A nanobody against a Pseudomonas histidine kinase

An isoleucine on one of the target's helices sits in the middle of this site, offering a greasy patch amid a proline, several polar side chains and a neighbouring strand. The target is a Pseudomonas histidine kinase, possibly just one domain of it, and the binder is a nanobody. Every structure and binding effect here comes from computation, not experiment.

Target sequence: MHQPYVLIHQARPSHQILLHQALNAQGMFHVRISETSADLDACLNADHRPDLLILDHAMPTRAGLALLEQQHRTRALLFVGQATPERRNLAQEARNRGLWVLAELPWPLSMPSLQRALQALQVRPWRRIQTVTSAPHAH

Starting nanobody: QVQLQESGGGLVQPGGSLRLSCAASGSGVSLSTMGWYRQAPGKQRELVAAINSSGSTGYADSVKGRFTISRDNAKNTVYLQMNSLKPEDTAVYYCTALSSRSFRLYWGQGTQVTVSS

The predicted pose of the binder on its target:
């Protein structure tokens, strides 16, 4: 495997540019943007599935839950933004469903925190998805 | 390849206005989100404004209410209308664009904006 394929699903154009620039600064250049649920579905149903899907932590709860119920086409998730305490925490819902959440990062984006999250992606085999709790990658 | 060319910078008094333009050219130009960064001397680049292909916008807090980003998709051009300019707005302004074909982030060469009495 050479470079991870990262899909950014963000509706706000400022967040799209900031995340893309931040990933490029970390040496990740296979980066795509989706803005709508239709764009996201098209990307997730293509032959090349993302290794990492970056989601807006503030996205509408119904849309987020629907995505998580159908999400089996990516290896890992990263949530960026703030979850409102009065609403469902989508990252926790993803974890409850056995999905791999690398991190929850707030705005403004911390480059050291992003780097640490992306390094975790390199530790686990990207082709291996288990139906049970994942064992730590042997090091 | 996509090339971005900014224009419209210059010297202006505080309270004045400027309109920046950035035209994209090259083979296979297909752009999704476009935006403007600025970099003041000795400072890091900061995102000023961004606009997606459907016209949705975002602004830095420091420019909300004073700056307006817009685009002409037929011309592959993005604009920044800068009103009520302050000395703190003095910077090199860079156009940036995401290619929907290559998924690359392209940058212009920059245009100087100077706000001084």
């Amino acid at each position: 495997m050479h470079q991870p394929y990262v899909l950014i699903h963000q509706a706000r154009p400022s967040h799209q540019i900031l995340l893309h620039q931040a990933l490029n600064a970390q040496g990740m250049f296979h980066v795509r943007i989706s803005e709508t649920s239709a764009d996201l579905d098209a990307c997730l149903n293509a032959d090349h599935r993302p290794d990492l899907l970056i989601l807006d932590h503030a996205m509408p709860t119904r849309a987020g839950l629907a995505l998580l119920e159908q999400q089996h086409r990516t290896r890992a998730l990263l949530f960026v933004g703030q979850a409102t305490p009065e609403r469902r925490n989508l990252a926790q819902e993803a974890r409850n469903r056995g999905l791999w959440v690398l991190a929850e990062l707030p705005w403004p984006l911390s480059m050291p925190s992003l780097q640490r999250a992306l390094q975790a992606l390199q530790v686990r085999p990207w082709r291996r998805i288990q139906t049970v709790t994942s064992a730590p990658h042997a090091h | 390849q996509v090339q971005l060319q900014e224009s419209g910078g210059g010297l202006v008094q505080p309270g004045g206005s400027l309109r920046l333009s950035c035209a994209a050219s090259g083979s296979g130009v297909s752009l999704s989100t476009m935006g403007w960064y600025r970099q003041a001397p000795g400072k890091q680049r900061e995102l000023v404004a961004a606009i997606n292909s459907s016209g949705s916008t975002g602004y830095a807090d420091s420019v909300k209410g004073r700056f307006t980003i817009s685009r002409d998709n037929a011309k592959n051009t993005v604009y920044l209308q800068m009103n009520s300019l302050k000395p703190e707005d003095t910077a090199v302004y860079y156009c940036t664009a995401l290619s929907s074909r290559s998924f690359r982030l392209y940058w212009g060469q920059g245009t100087q904006v100077t706000v001084s009495s």

Numbering runs sequentially along each chain, not by an antibody scheme. That isoleucine is target I17, and the binder starts out covering it with T33, Y37 and T96. Its CDR2 loop lies by target P13 and S14, while CDR3 reaches from H20 and Q21 on the helix to V31, R32 and I33 on the strand. Each round mutates the parent, meaning the best design so far.

Round 1. Problem: Is the variant with G to N at position 58 predicted to be the better binder? Solution: No, it is predicted worse, and the parent stays. In CDR2, G58 only grazes target P13, whereas asparagine hydrogen-bonds to the side chain and backbone of S14. Binder N52 and L105 also gain packing, while L47 loses target L18. These contacts do not readily explain the drop.

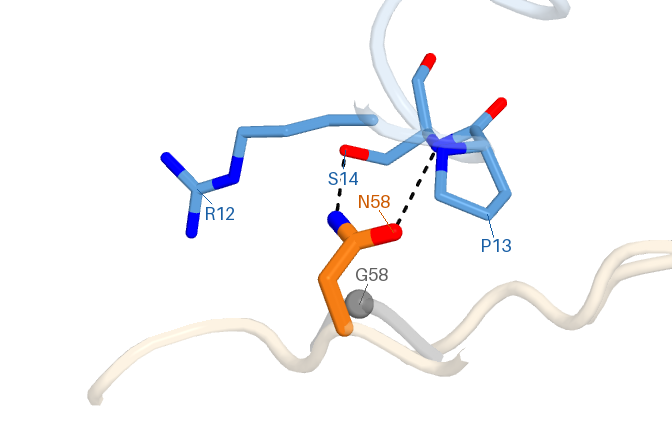
G to N at position 58 beside target R12, P13 and S14, with the old side chain gray, the new one orange and target residues blue. Here and below, any dashes link polar atoms that lie close in one sampled model; the discussion ignores those that don't recur across predictions.

Round 2. Problem: Characterise the effect of F to L at position 103. Solution: Unfavourable: predicted binding suffers, so F103 stays. This CDR3 residue rests against target V31 and R32 and makes a backbone hydrogen bond to H20. With leucine, no reliable binding pose emerges. A flat ring may suit the strand's surface better than a branched side chain does.

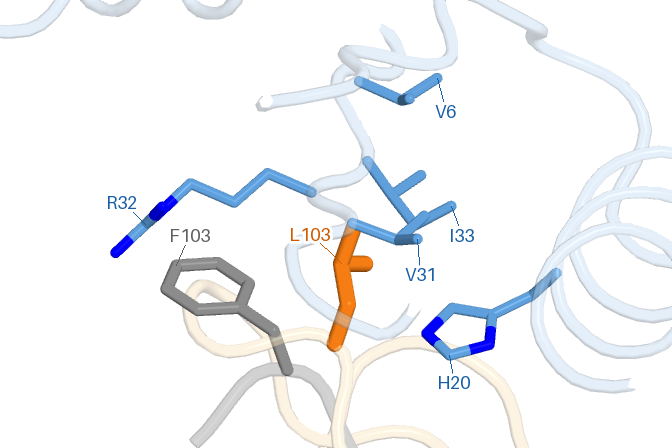
F to L at position 103, overlaid on the parent's pose near target H20, V31, R32 and I33.

Round 3. Problem: Up, down or flat: what does T to M at position 33 do to predicted binding? Solution: Down, and threonine is kept. In CDR1, T33 sits against target P13 and I17 and hydrogen-bonds to Q16. The methionine variant cannot be placed with confidence. It has no hydroxyl and needs more room, and either could matter.

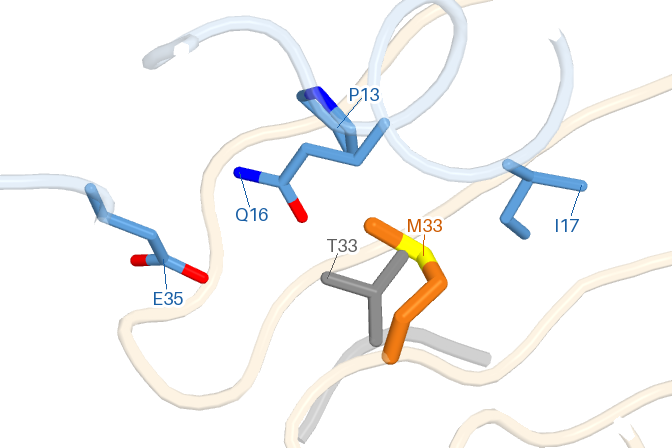
T to M at position 33, overlaid on the parent's pose near target P13, Q16 and I17.

Round 4. Problem: If the variant with N to S at position 52 were built, would it beat the parent? Solution: Most likely yes, by the prediction, and it becomes the parent. N52 in CDR2 leans on target E35, while serine only brushes E35 and P13. Binder L105 picks up contact with target H20. The shorter side chain perhaps lets the nanobody settle more comfortably.

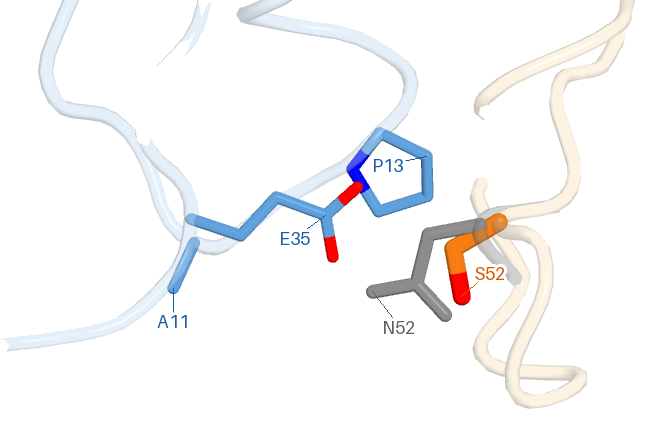
N to S at position 52, near target A11, P13 and E35.

Round 5. Problem: Is the variant with T to Y at position 33 and L to M at position 98 predicted to bind better? Solution: No, it is predicted far worse, and both are dropped. No dependable pose remains. Tyrosine puts a bulky ring where threonine meets target P13, Q16 and I17, and methionine replaces the CDR3 leucine lying against target H20 and I33. Crowding at binder position 33 would fit round 3, but the blame cannot be divided.

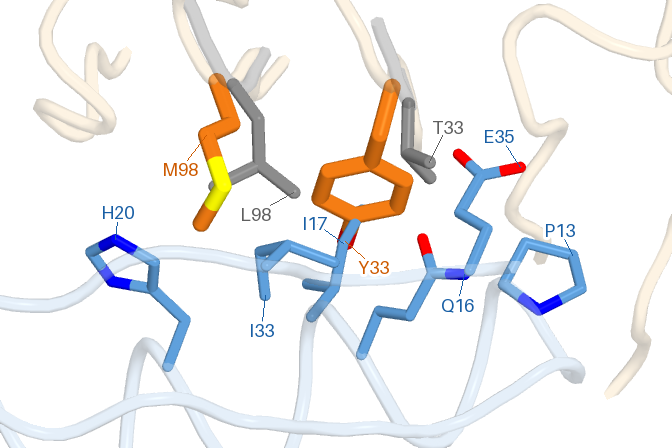
T to Y at position 33 and L to M at position 98, overlaid on the parent's pose near target P13, Q16, I17, H20 and I33.

Round 6. Problem: How would you characterise A to G at position 50? Solution: Strongly unfavourable: predicted binding suffers badly, and alanine stays. A50 in CDR2 nestles against target P13 and S14, and without its methyl group the pose becomes uncertain. Glycine probably leaves a gap there and may also loosen the binder's backbone.

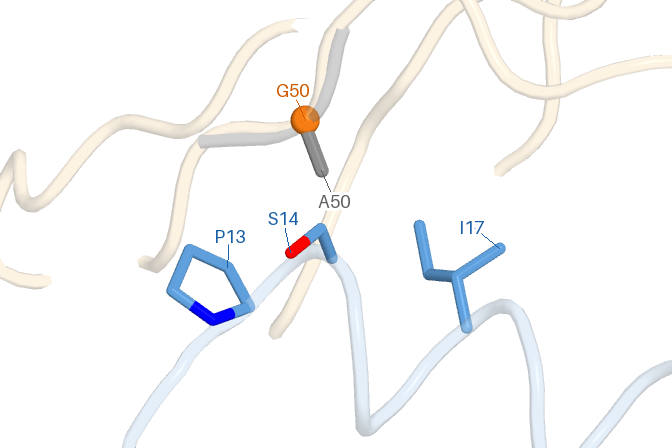
A to G at position 50, overlaid on the parent's pose near target P13, S14 and I17.

Round 7. Problem: Does F to H at position 103 send predicted binding up, down or leave it flat? Solution: Sharply up, giving a new parent. Histidine preserves the backbone hydrogen bond to target H20 and the packing against R32, and adds a hydrogen bond to R32. It is flat like phenylalanine, but its ring nitrogens can take polar partners. That combination, which leucine lacks, plausibly explains the gain.

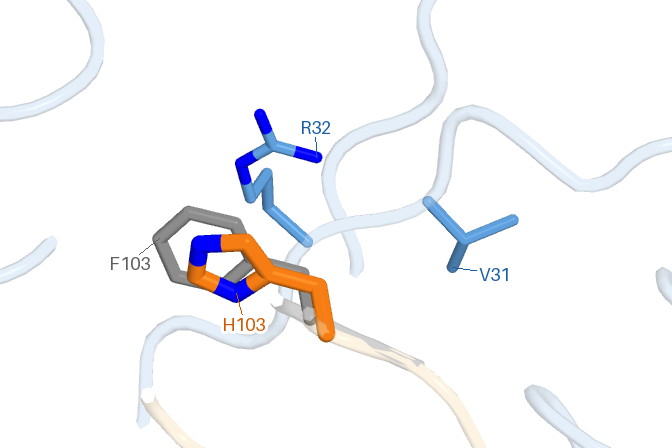
F to H at position 103, beside target V31 and R32.

Round 8. Problem: Would a variant with S to D at position 56 and L to I at position 98 beat the parent? Solution: Most likely yes: it is predicted better, and both carry forward. At the edge of CDR2, S56 skims target A11 and P13, and aspartate skims only P13. I98 lies against target H20 and I33 just as leucine does. The contacts show no clear cause, and neither mutation can claim the credit.

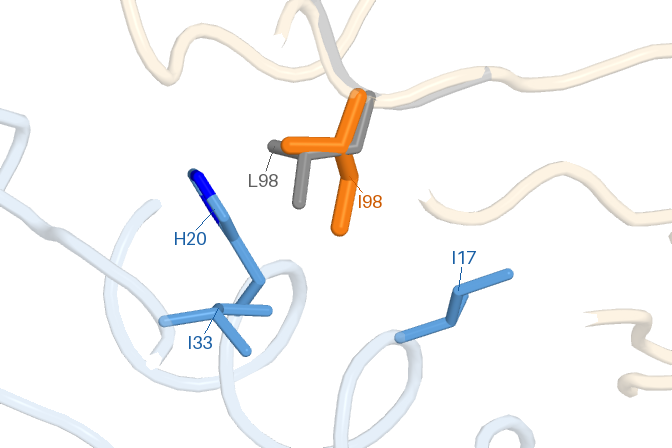
L to I at position 98, beside target I17, H20 and I33.

Round 9. Problem: Is the variant with A to H at position 50 and R to D at position 104 the better predicted binder? Solution: No, it is predicted far worse, and the parent stands. H50 keeps target P13 but loses S14. In CDR3, R104 hardly reaches target H20, whereas D104 forms a salt bridge with R32. The pose shifts: binder S32 meets target E35, and H103 hydrogen-bonds to the backbone of target I33. Meanwhile binder T33 lets go of Q16 and I17, and L47 of L18. The new contacts apparently cannot repay a weaker hold on the helix, though neither mutation is tested alone.

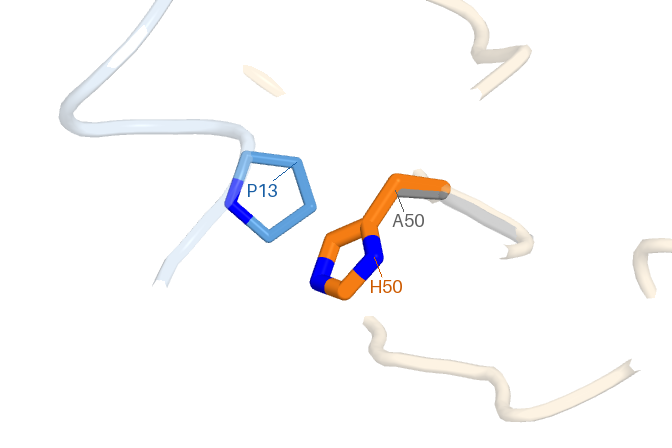
A to H at position 50 near target P13, with the parent overlaid on the new pose.

Round 10. Problem: Characterise the joint effect of T to I at position 33, I to L at position 98, R to T at position 104 and L to R at position 105. Solution: Strongly unfavourable in the prediction, so all are discarded. No convincing pose is found. Isoleucine removes the hydroxyl suited to target Q16, and arginine brings a charge where L105 rests on H20 and Q21. These look likelier culprits than restoring a previously tolerated leucine or replacing the peripheral R104, but that is inference.

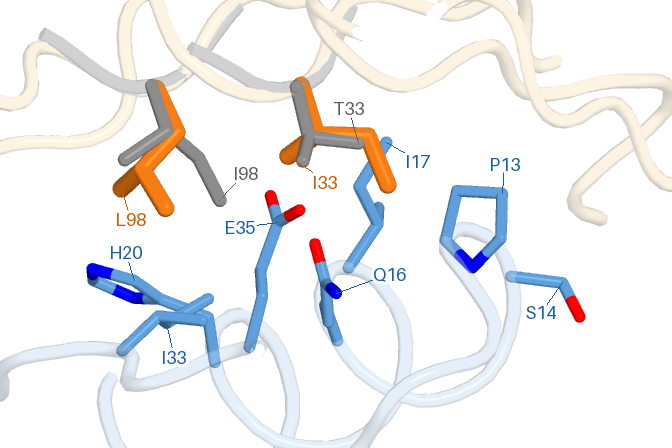
T to I at position 33 and I to L at position 98, overlaid on the parent's pose near target P13, Q16, I17, H20 and I33.

Round 11. Problem: Up, down or flat for T to P at position 96 together with H to A at position 103? Solution: Far down in the prediction, and neither is kept. P96, at the base of CDR3, still touches target I17 as threonine does. A103 retains the backbone hydrogen bond to target H20 and some contact with R32. The contacts reveal little, but alanine has no polar ring and proline may strain the backbone, so either could be responsible.

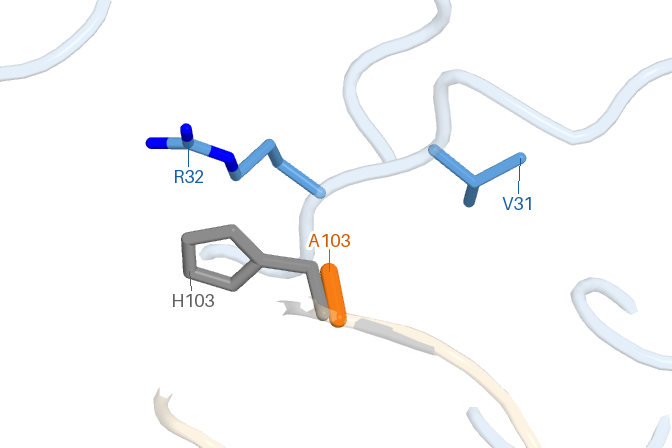
H to A at position 103, beside target V31 and R32.

Round 12. Problem: Would S to G at position 32, S to R at position 53, G to N at position 58 and S to T at position 102 together beat the parent? Solution: Most likely yes: the set is predicted better and becomes the parent. Binder positions 32, 53 and 102, one in each CDR, make no lasting target contact before or after. N58 goes beyond glycine's light touch, packing against target R12, P13 and S14 and hydrogen-bonding to S14. Binder I98 gains target Q16 and I17, and H103 bonds to the backbone of target I33. N58 is conspicuous, but this round does not isolate it.

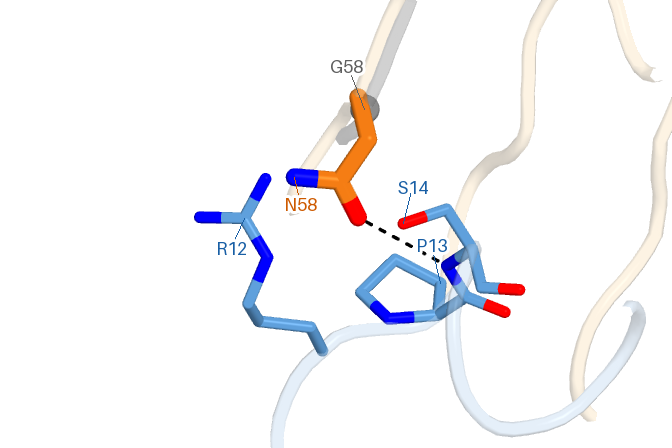
G to N at position 58, beside target R12, P13 and S14.

Round 13. Problem: Is the variant with M to V at position 34 predicted to be the better binder? Solution: No, it is predicted comparable, so methionine stays. Either side chain at this CDR1 position only grazes target I17. Binder L47 gains contact with I17, to no evident benefit. Position 34 seems too marginal to the interface for this swap to matter.

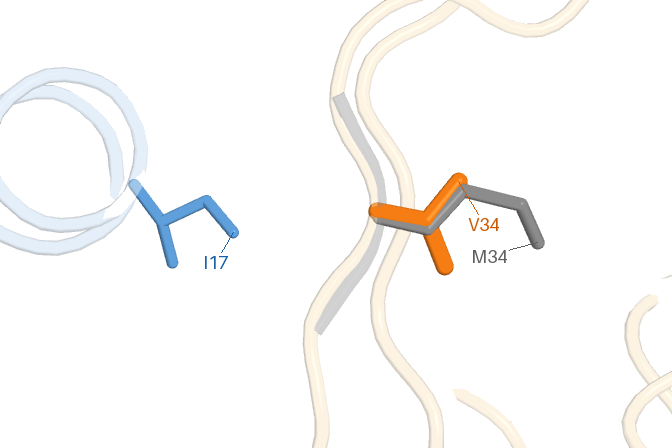
M to V at position 34, near target I17.

Round 14. Problem: Characterise T to M at position 33 combined with L to V at position 105. Solution: Strongly unfavourable: predicted binding falls a long way, and the parent remains. The pose is again unresolved. Methionine cannot copy threonine's hydroxyl bond to target Q16 and is already unfavourable alone in round 3. The shorter valine may also reach target H20 and Q21 less well, though its share is unknown.

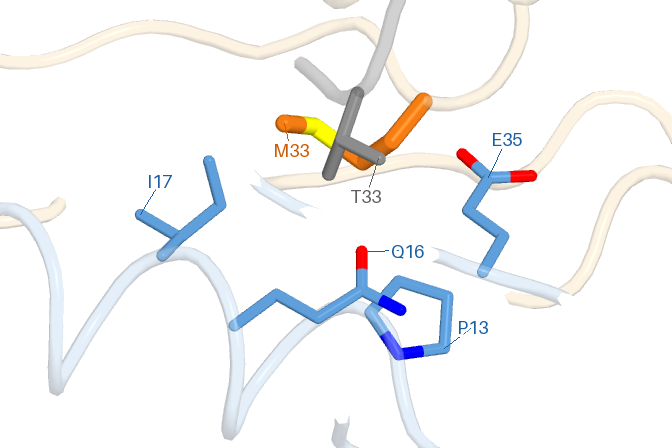
T to M at position 33, near target P13, Q16 and I17.

Round 15. Problem: Up, down or flat: how does N to G at position 58 affect predicted binding? Solution: Flat, so the parent keeps N58. Glycine gives up the packing and the hydrogen bonds around target S14, leaving a faint touch on P13, and binder I98 loses target Q16. Asparagine's contacts thus seem to add little overall, perhaps because they replace bonds to water. Round 12's gain probably owes more to its other mutations, by a route the contacts do not show.

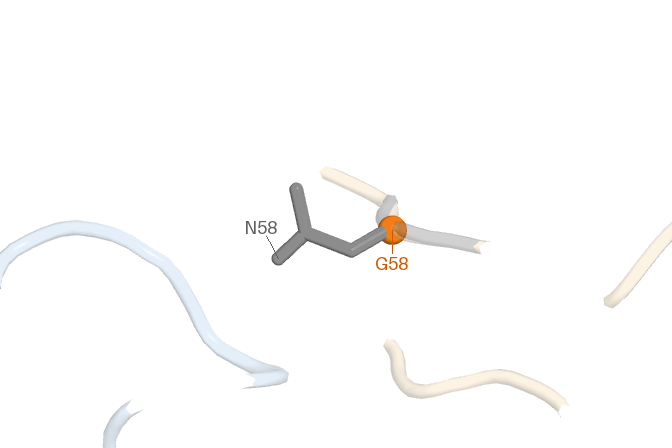
N to G at position 58, with the parent overlaid on the new pose and no target residue near enough to draw.

The best design is the one from round 12, predicted to bind far better than the start and with a confidently modelled interface. It differs by G32, S52, R53, D56, N58, I98, T102 and H103.

Final nanobody: QVQLQESGGGLVQPGGSLRLSCAASGSGVSLGTMGWYRQAPGKQRELVAAISRSGDTNYADSVKGRFTISRDNAKNTVYLQMNSLKPEDTAVYYCTAISSRTHRLYWGQGTQVTVSS

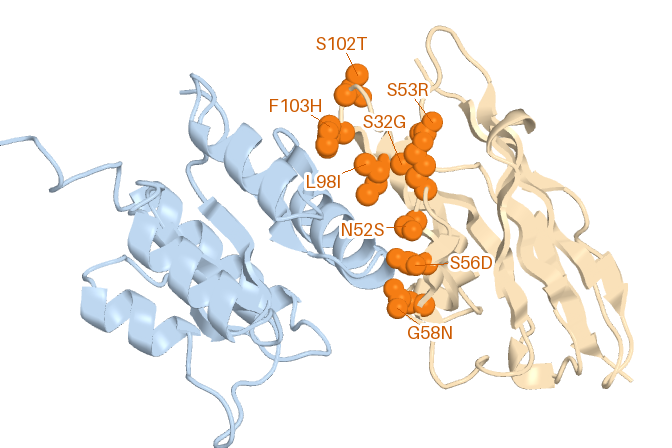
The final complex, with the target pale blue, the binder pale orange and the side chains that differ from the start as orange spheres.

So what does this target want? Along its helix, the predictions favor a close fit from small side chains: binder T33 against P13 and I17 with a hydrogen bond to Q16, A50 against P13 and S14, and serine over asparagine at position 52. Binder Y37, L47, T96, L105 and W107 cover more of the helix, from S14 to Q21, although none is tested alone.

Between helix and strand, the predictions favor a branched hydrophobic residue at binder position 98, spanning target H20 and I33. At position 103 they favor a flat, polar ring that can both pack against target R32 and hydrogen-bond to it, and histidine there gives the largest predicted gain.

They argue against larger, greasier residues at binder position 33, glycine at 50 and leucine at 103, and less certainly against histidine at 50. Extra polar contacts are no guarantee: N58's bonds to target S14 bring no predicted advantage of their own, and the salt bridge to R32 does not rescue a design that slips along the helix.